# Reading a minibinder interface on a YCII-related domain protein

The target was a YCII-related domain-containing protein from Gammaproteobacteria, possibly a single domain of it, and the binder was a 66-residue helical miniprotein.

Target sequence: MHILAIIWQPNKNWLALSAEQQLDYLRTLDTPINSARALGMVVLGWSAVDSRVPKTPSNTFIGVFAMQTAEGIIELEKAVAQSDWYHYFDSTNISASLQGMNEAQPHKVYAKLLQLNAD

Starting binder sequence: SPEEEAEAVLQEYQRIFRRYAASKDPKERGRDRATAKRLAQRILRDDSSNEFGRRGAKNFLELIAQ

In silico complex, binder last:
């Protein structure tokens, strides 16, 4: 299972739009999202980041998606780039193939990821 | 094998859907929508289809039903 987390913050170009212009832009996002869903993307959801958790950024939002392949994630990002998303939002992509779900000794997963010799 | 056939159907569905999504010709879109619908219905009925493939087929059928 490959995940994509998109973490974004509205920038000055977004804030310069009227509410009507903002809504019009957001409606244009339905097409690329629904196209990705028709190709098998699972939307886990969207939210504002919970500010009660320490070490979290302020004024930040998150969307989390899952796909079968890394190629599907790359295809989605191309659609995002073509949608003027980065013009309106300071946005960070975090993609990963998740592992270690049932690992009883989590330090082994961390050691592997950090490229430590775990003989 | 049933799994190889299911993957071939999924790949054909995705190819047709991408052509449908990119096309501006109403006649081409109508043909591709009908083909993608038939393939999506086949994906949903095939127990050998992977979970992400079946979700994509289901989502497409819901989109065109509106």
């Amino acid at each position: 299972m490959h995940i994509l987390a998109i973490i974004w913050q509205p920038n000055k170009n977004w804030l310069a739009l009227s509410a009507e212009q903002q809504l019009d832009y957001l409606r244009t996002l339905d097409t690329p999202i629904n196209s990705a869903r028709a190709l098998g993307m699972v939307v886990l959801g969207w939210s504002a980041v919970d500010s009660r958790v320490p070490k979290t950024p302020s004024n930040t939002f998150i969307g989390v998606f899952a796909m079968q392949t890394a190629e599907g994630i790359i295809e989605l990002e191309k659609a995002v780039a073509q949608s003027d998303w980065y013009h309106y939002f300071d946005s960070t992509n975090i993609s990963a193939s998740l592992q270690g779900m049932n690992e009883a000794q989590p330090h082994k997963v961390y050691a592997k990821l950090l490229q430590l010799n775990a003989d | 094998s049933p799994e190889e056939e299911a993957e071939a159907v999924l790949q054909e569905y995705q190819r047709i859907f991408r052509r449908y999504a990119a096309s501006k010709d109403p006649k081409e879109r109508g043909r591709d929508r009908a083909t993608a619908k038939r393939l999506a219905q086949r994906i949903l009925r095939d127990d050998s289809s992977n979970e992400f493939g079946r979700r994509g087929a289901k989502n497409f059928l819901e989109l065109i039903a509106q």

The site comprised a helical stretch of the target (N34, S35, R37, A38, L39), the loop after it (G40, M41), and a neighboring patch of strand and loop (V42, A66, M67, Q68), with M1 and E75 nearby. The binder faced it with helices 1 and 3.

All structures and changes in binding here were computed, and none was measured. Each step was compared with the parent, meaning the best design up to that point.

## 1. F60N

The binder's F60, on helix 3, rested against the target's A38. F60N, within the binding region, was predicted to strongly disfavor binding, and it was dropped.

The variant could not be placed reliably on the target. An alanine methyl group offers a nonpolar surface, which a phenyl ring probably covers much better than a small polar amide does.

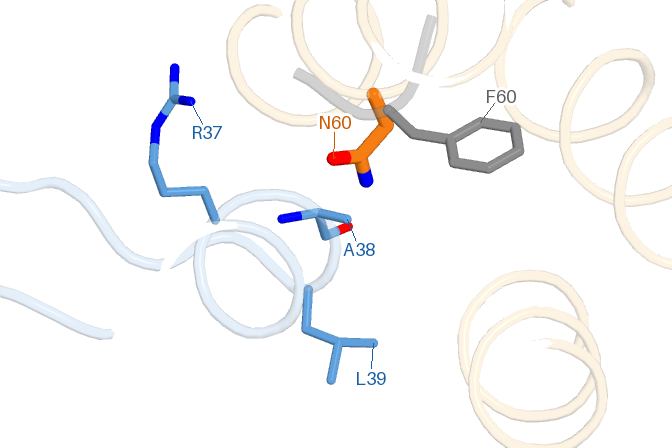
F60N is laid onto the parent's pose near target R37, A38 and L39, with the old side chain gray, the new one orange and target residues blue. The close-ups each come from a single predicted structure, whose polar contacts are dashed; some don't hold up in repeat predictions, and the text doesn't count them.

## 2. G56I

The binder's G56, also on helix 3, only grazed target residues R37 through G40. The G56I change was predicted to hurt binding badly, so glycine stayed.

No trustworthy bound arrangement emerged. A glycine with few contacts can still matter because it lets two backbones approach closely, and a branched isoleucine likely had no room here.

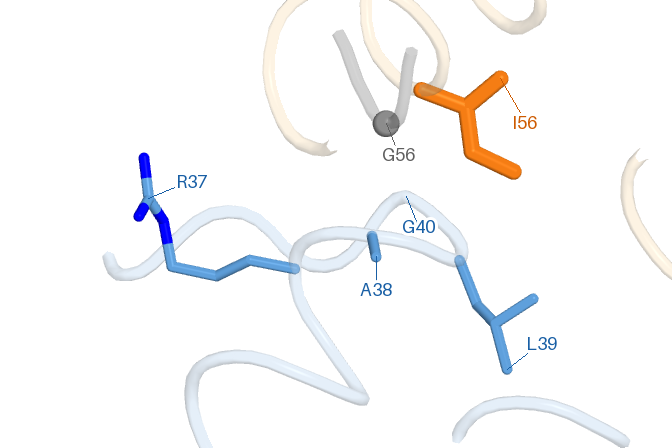
G56I is shown with target R37, A38, L39 and G40.

## 3. F52W

The binder's F52, near the start of helix 3, lay against target V42, A66, M67 and Q68. Following F52W, the modelled complex showed improved binding, and this variant became the parent.

Tryptophan kept A66, M67 and Q68 and reached the target's M1. Contact with V42 dropped out in this model, though it reappeared in later ones. The larger ring system probably covered more of this mostly nonpolar patch.

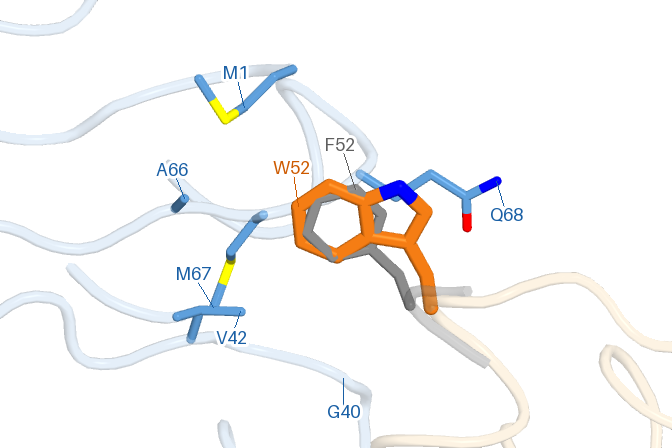
F52W is shown with target M1, V42, A66, M67 and Q68.

## 4. F17L

On helix 1, the binder's F17 touched target S35, A38 and L39. For the F17L variant, we'd expect weaker binding than the parent's, and it was set aside.

Leucine held on to A38 and L39 but missed S35, and the binder's R18 lost its contact with L39. Being hydrophobic was apparently not enough; the reach and flat face of the ring seemed to count too.

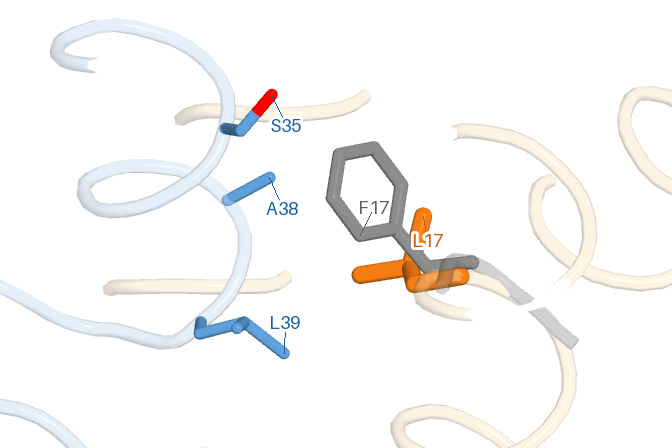
F17L is shown with target S35, A38 and L39.

## 5. L10W and R55N

The binder's L10 had no consistent contact with the target, while its R55 leaned on target V42. After L10W and R55N, the modelled interface was plausibly more stable, and both substitutions joined W52 in the parent.

W10 reached target L39 and hydrogen-bonded to Q68. N55 gave up V42 for hydrogen bonds to the backbone of target G40 and M41. A short amide suits exposed loop backbone, and tryptophan offers both a broad surface and a donor. Either could have helped, and this step could not divide the credit.

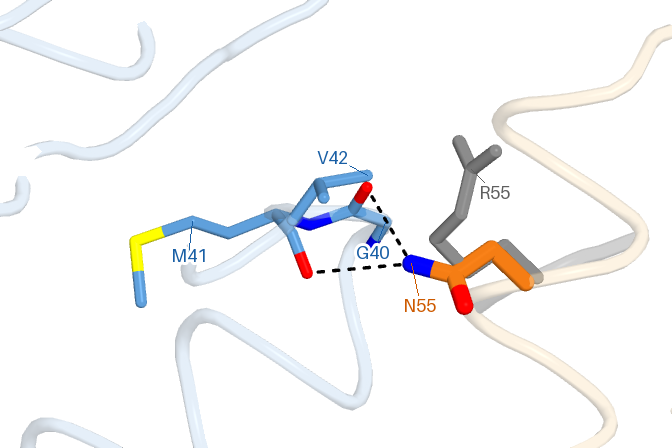
R55N is shown with target G40, M41 and V42.

## 6. R18F and N59Y

The binder's R18 touched target L39 and formed a salt bridge with E75. Its N59 sat against target R37, hydrogen-bonding to both side chain and backbone. Together, R18F and N59Y were predicted to disfavor binding heavily, and neither was kept.

F18 made no lasting contact. Y59 touched target N34, R37 and A38 and hydrogen-bonded to N34, but the bonds to R37 were gone, and the binder's L63 lost N34. The new aromatic contacts probably could not repay the lost polar ones.

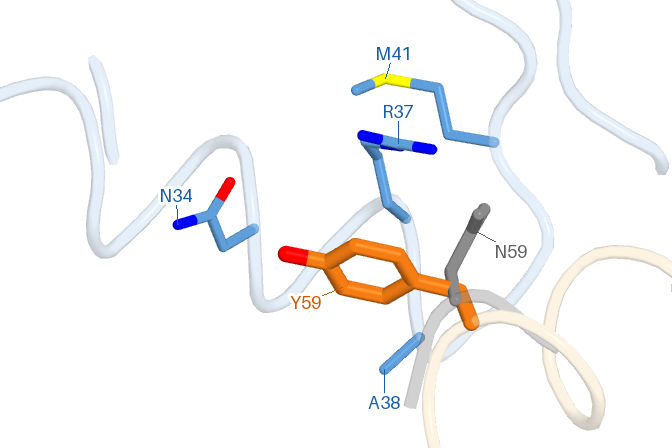
N59Y is shown with target N34, R37, A38 and M41.

## 7. N50D and W52N

The binder's N50, in a loop, just brushed target Q68, and its W52 covered target M1, V42, A66, M67 and Q68. The combined N50D and W52N change was predicted to hurt binding severely and was discarded.

D50 had no steady partner, N52 kept only Q68, and the binder shifted. Its W10 lost the hydrogen bond to Q68, N55 lost the one to G40, and R18 came off L39. Removing the large ring may have unseated the binder, though a contribution from D50 could not be excluded.

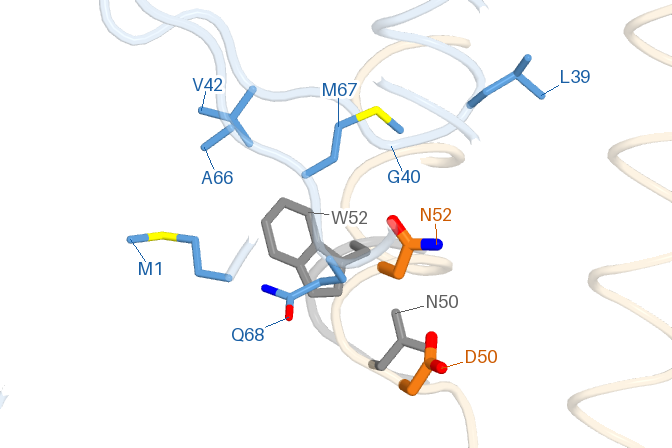
W52N and N50D are shown with target M1, V42, A66, M67 and Q68.

## 8. W52F and N55R

This step restored two starting residues while leaving the binder's W10 in place. W52 had spanned the patch around target M67, and N55 had bonded to the target backbone at G40 and M41. Following W52F and N55R, the complex showed impaired predicted binding, so the parent stood.

F52 touched V42, M67 and Q68 but not M1 or A66, and R55 returned to V42 without the backbone bonds. That agreed with step 3 and suggested that W10 alone could not make up for both reversions.

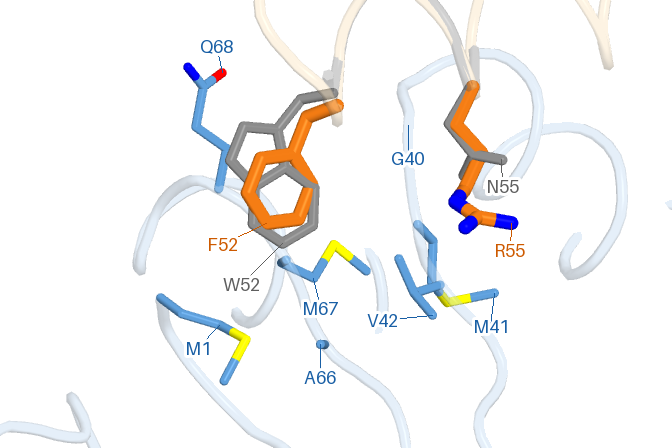
W52F and N55R are shown with target M1, G40, M41, V42, A66, M67 and Q68.

## 9. Q14L and N55T

The binder's Q14 lay against target L39, and its N55 hydrogen-bonded to the G40 and M41 backbone. For the variant with Q14L and N55T, we'd expect much weaker binding than the parent's. It went no further.

L14 still touched L39. T55 touched G40 without forming the hydrogen bonds, and the binder's L63 lost target N34. Threonine may be too short to stand in for the amide, but the leucine was not tested separately.

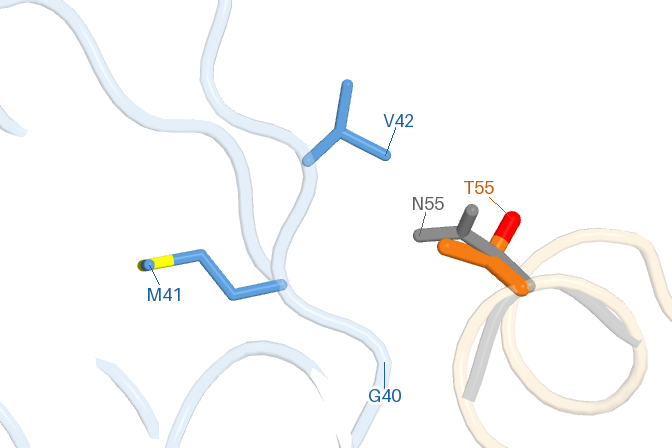
N55T is shown with target G40, M41 and V42.

## 10. R18L and L63Y

The binder's R18 contacted target L39 and paired with E75, while its L63 met target N34. After R18L and L63Y, the predicted interface was plausibly less stable, and the pair was dropped.

L18 preserved the L39 contact and Y63 the N34 contact, leaving the salt bridge as the visible loss. Arginine can lay its aliphatic stem against a leucine while its tip meets a carboxylate, whereas L18 could do only the first job. That was a reasonable explanation, although Y63 may also have cost something.

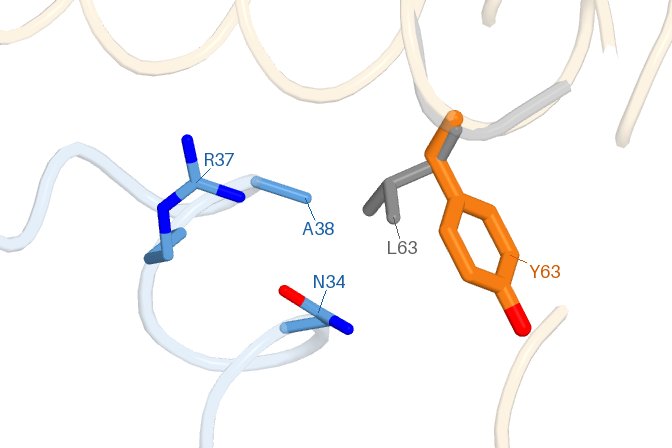
L63Y is shown with target N34, R37 and A38.

## 11. Y13W

The binder's Y13 hydrogen-bonded to the backbone of target A38. Placing Y13W in the binding region was predicted to disfavor binding by a wide margin, so tyrosine remained.

W13 still bonded to that backbone, so the contacts did not explain the result. The bulkier indole, with its differently placed donor, may have fitted awkwardly.

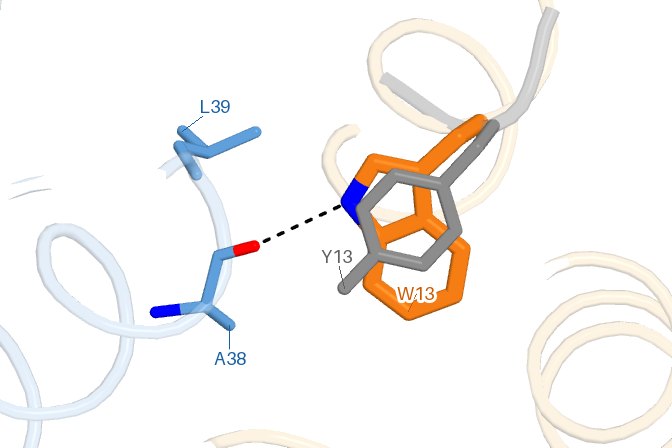
Y13W is shown with target A38 and L39.

## 12. W52Q

The binder's W52 lay across target M1, V42, A66, M67 and Q68. The W52Q change was predicted to hurt binding greatly and was not retained.

Q52 touched G40 and Q68 and hydrogen-bonded to the backbone of target L39, leaving the nonpolar patch behind. The binder's W10 lost its bond to Q68, R18 lost L39, and N55 now touched G40 without bonding to it. These knock-on effects resembled step 7 and suggested that W52 helped position the rest of the interface.

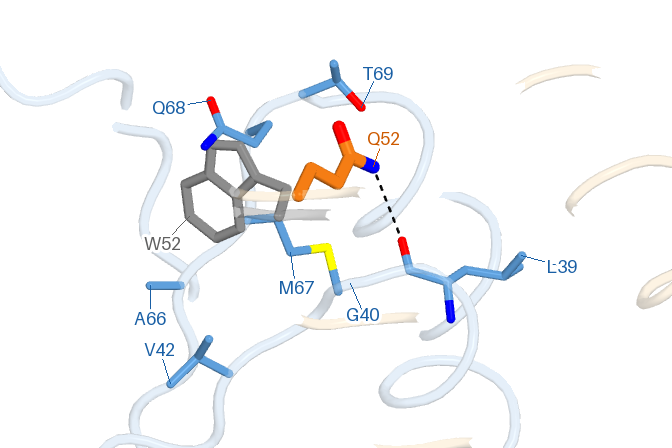
W52Q is shown with target L39, G40, V42, A66, M67 and Q68.

## 13. Y13I and N59F

The binder's Y13 bonded to the backbone of target A38, and its N59 to the backbone and side chain of target R37. Following Y13I and N59F, predicted binding was severely impaired, and the parent was unchanged.

The models gave no dependable placement for this binder. Neither new side chain can hydrogen-bond, so both helices probably lost polar anchors on the same target segment. Their separate costs remained unknown.

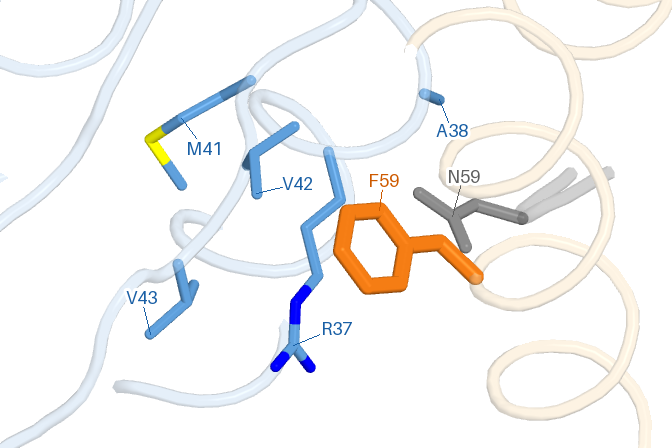
N59F is shown with target R37, A38, M41 and V42.

## 14. F17T and W52N

The binder's F17 covered target S35, A38 and L39, and its W52 covered the patch around target A66 and M67. With F17T and W52N, we'd expect far weaker binding than the parent's, and both were rejected.

No convincing bound structure was obtained. Two large rings had given way to small polar groups, which likely removed much of the nonpolar surface buried in the complex.

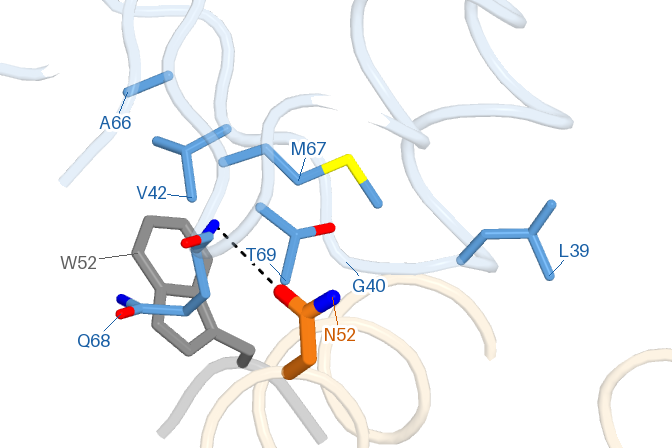
W52N is shown with target V42, A66, M67 and Q68.

## 15. F17Q and W52R

The same binder rings were replaced with longer side chains: F17, which faced target S35, A38 and L39, and W52, which faced the M67 patch. After F17Q and W52R, the modelled interface was plausibly much less stable. Neither was carried forward.

The binder's position was again uncertain. Length apparently did not substitute for aromatic surface, and burying an amide or a charge against nonpolar groups generally costs favorable interactions with water.

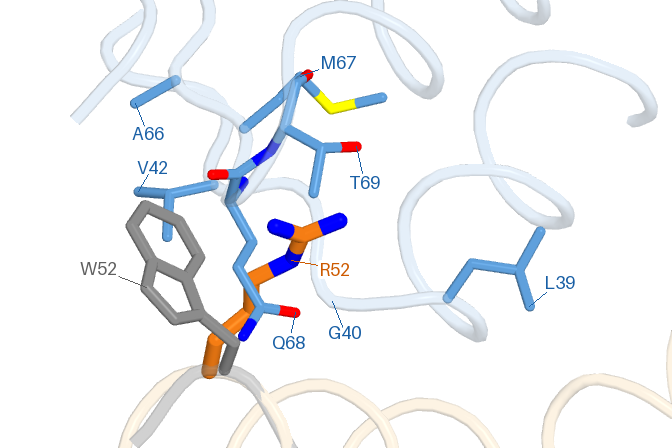
W52R is laid onto the parent's pose near target V42, A66, M67 and Q68.

## 16. Q14K and G53A

The binder's Q14 touched target L39, while its G53, on helix 3, had no persistent target contact. Q14K together with G53A was predicted to favor binding, and this variant became the parent.

K14 still touched L39 and A53 still had no steady partner, so the contacts left the gain unexplained. Alanine generally stabilizes a helix relative to glycine, and lysine's methylene chain can lie along a leucine. Either might have contributed.

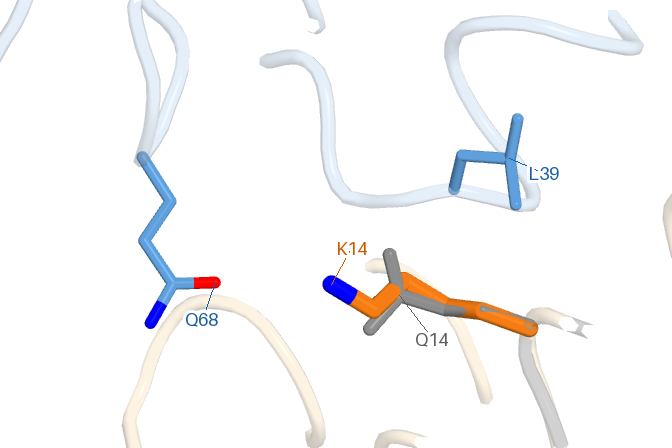
Q14K is shown with target L39 and Q68.

## 17. N59S and L63V

The binder's N59 hydrogen-bonded to target R37, and its L63 rested on target N34. The N59S and L63V change was predicted to hurt binding and was left out.

S59 still touched R37 but made no hydrogen bonds to it, V63 kept N34, and the binder's Y13 gained side-chain contact with target A38. Serine was probably too short to reproduce the amide's bonds, although valine's poorer helix-forming tendency could also have mattered.

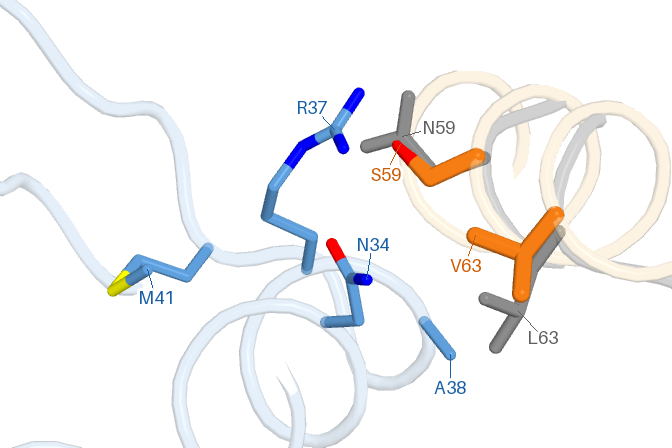
N59S and L63V are shown with target N34, R37, A38 and M41.

## 18. F17L and F60W

The binder's F17 met target S35, A38 and L39, and its F60 met A38 as well. Following F17L and F60W, the modelled complex showed impaired binding, so both phenylalanines stayed.

As in step 4, L17 missed S35 and the binder's R18 lost L39. W60 touched A38 and found no new partner. F17L could plausibly account for the decline, so this said little about W60 beyond its failure to compensate.

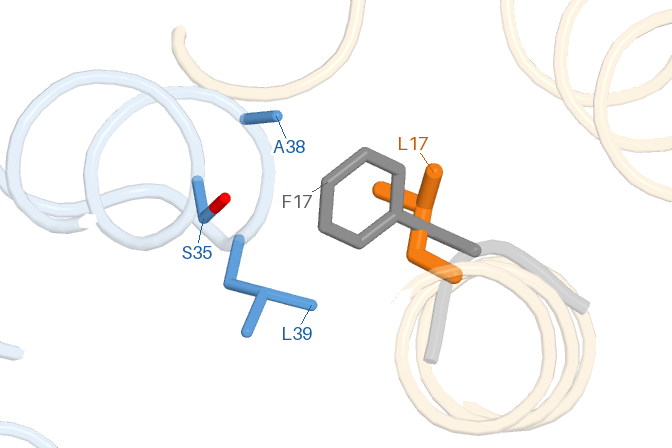
F17L is shown with target S35, A38 and L39.

## 19. W52V

The binder's W52 contacted target M1, V42, A66, M67 and Q68. For W52V, we'd expect binding to be much weaker than the parent's, and tryptophan was retained.

V52 touched only G40 and Q68, and the binder's W10 lost its bond to Q68. Since valine is nonpolar too, this position seemed to need size as well as hydrophobicity.

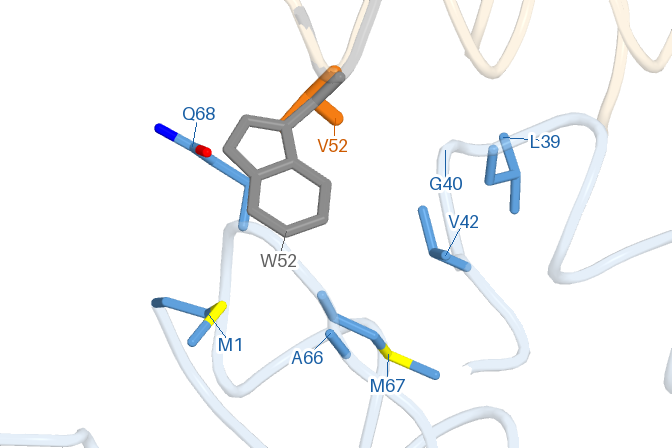
W52V is shown with target M1, G40, V42, A66, M67 and Q68.

## The best design

The best design came from step 16 and carried L10W, Q14K, F52W, G53A and R55N. Its predicted binding was far better than the starting binder's, and its interface was modelled with confidence.

Final binder sequence: SPEEEAEAVWQEYKRIFRRYAASKDPKERGRDRATAKRLAQRILRDDSSNEWARNGAKNFLELIAQ

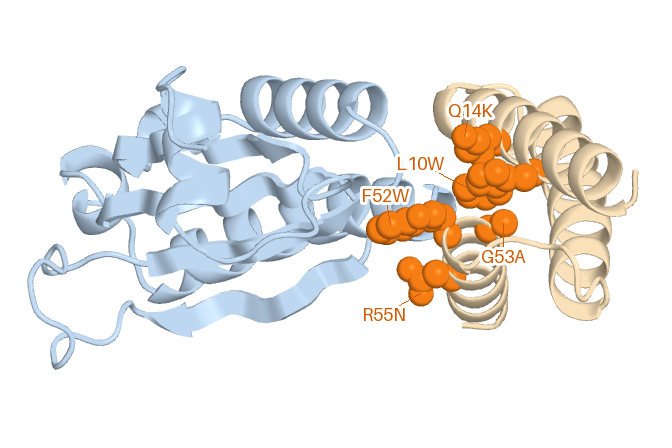
The final complex is shown with the target pale blue, the binder pale orange and the side chains that differ from the start as orange spheres.

## What this target wants from a binder

The predictions favored aromatic cover for the target's nonpolar surfaces. Binder position 52 did best with tryptophan over target M1, V42, A66, M67 and Q68, followed by phenylalanine. Binder positions 17 and 60 favored phenylalanine around target A38, with F17 also reaching S35 and L39. Between these rings, glycine at binder position 56 appeared to allow a close approach.

Around that core, the models favored precisely placed polar groups: binder Y13 to the target's A38 backbone, N55 to the G40 and M41 backbone, N59 to R37, and R18 to E75. The evidence for the last three came from paired substitutions. Binder W10, K14 and A53 also arrived in pairs, so their individual value was unresolved, as was that of L63 against target N34.

The predictions argued against small or polar residues in place of the core rings, bulk at binder position 56, and trading hydrogen bonds or the salt bridge for nonpolar contact. Nor did they reward size everywhere: tryptophan was favored at binder position 52 but strongly disfavored at 13.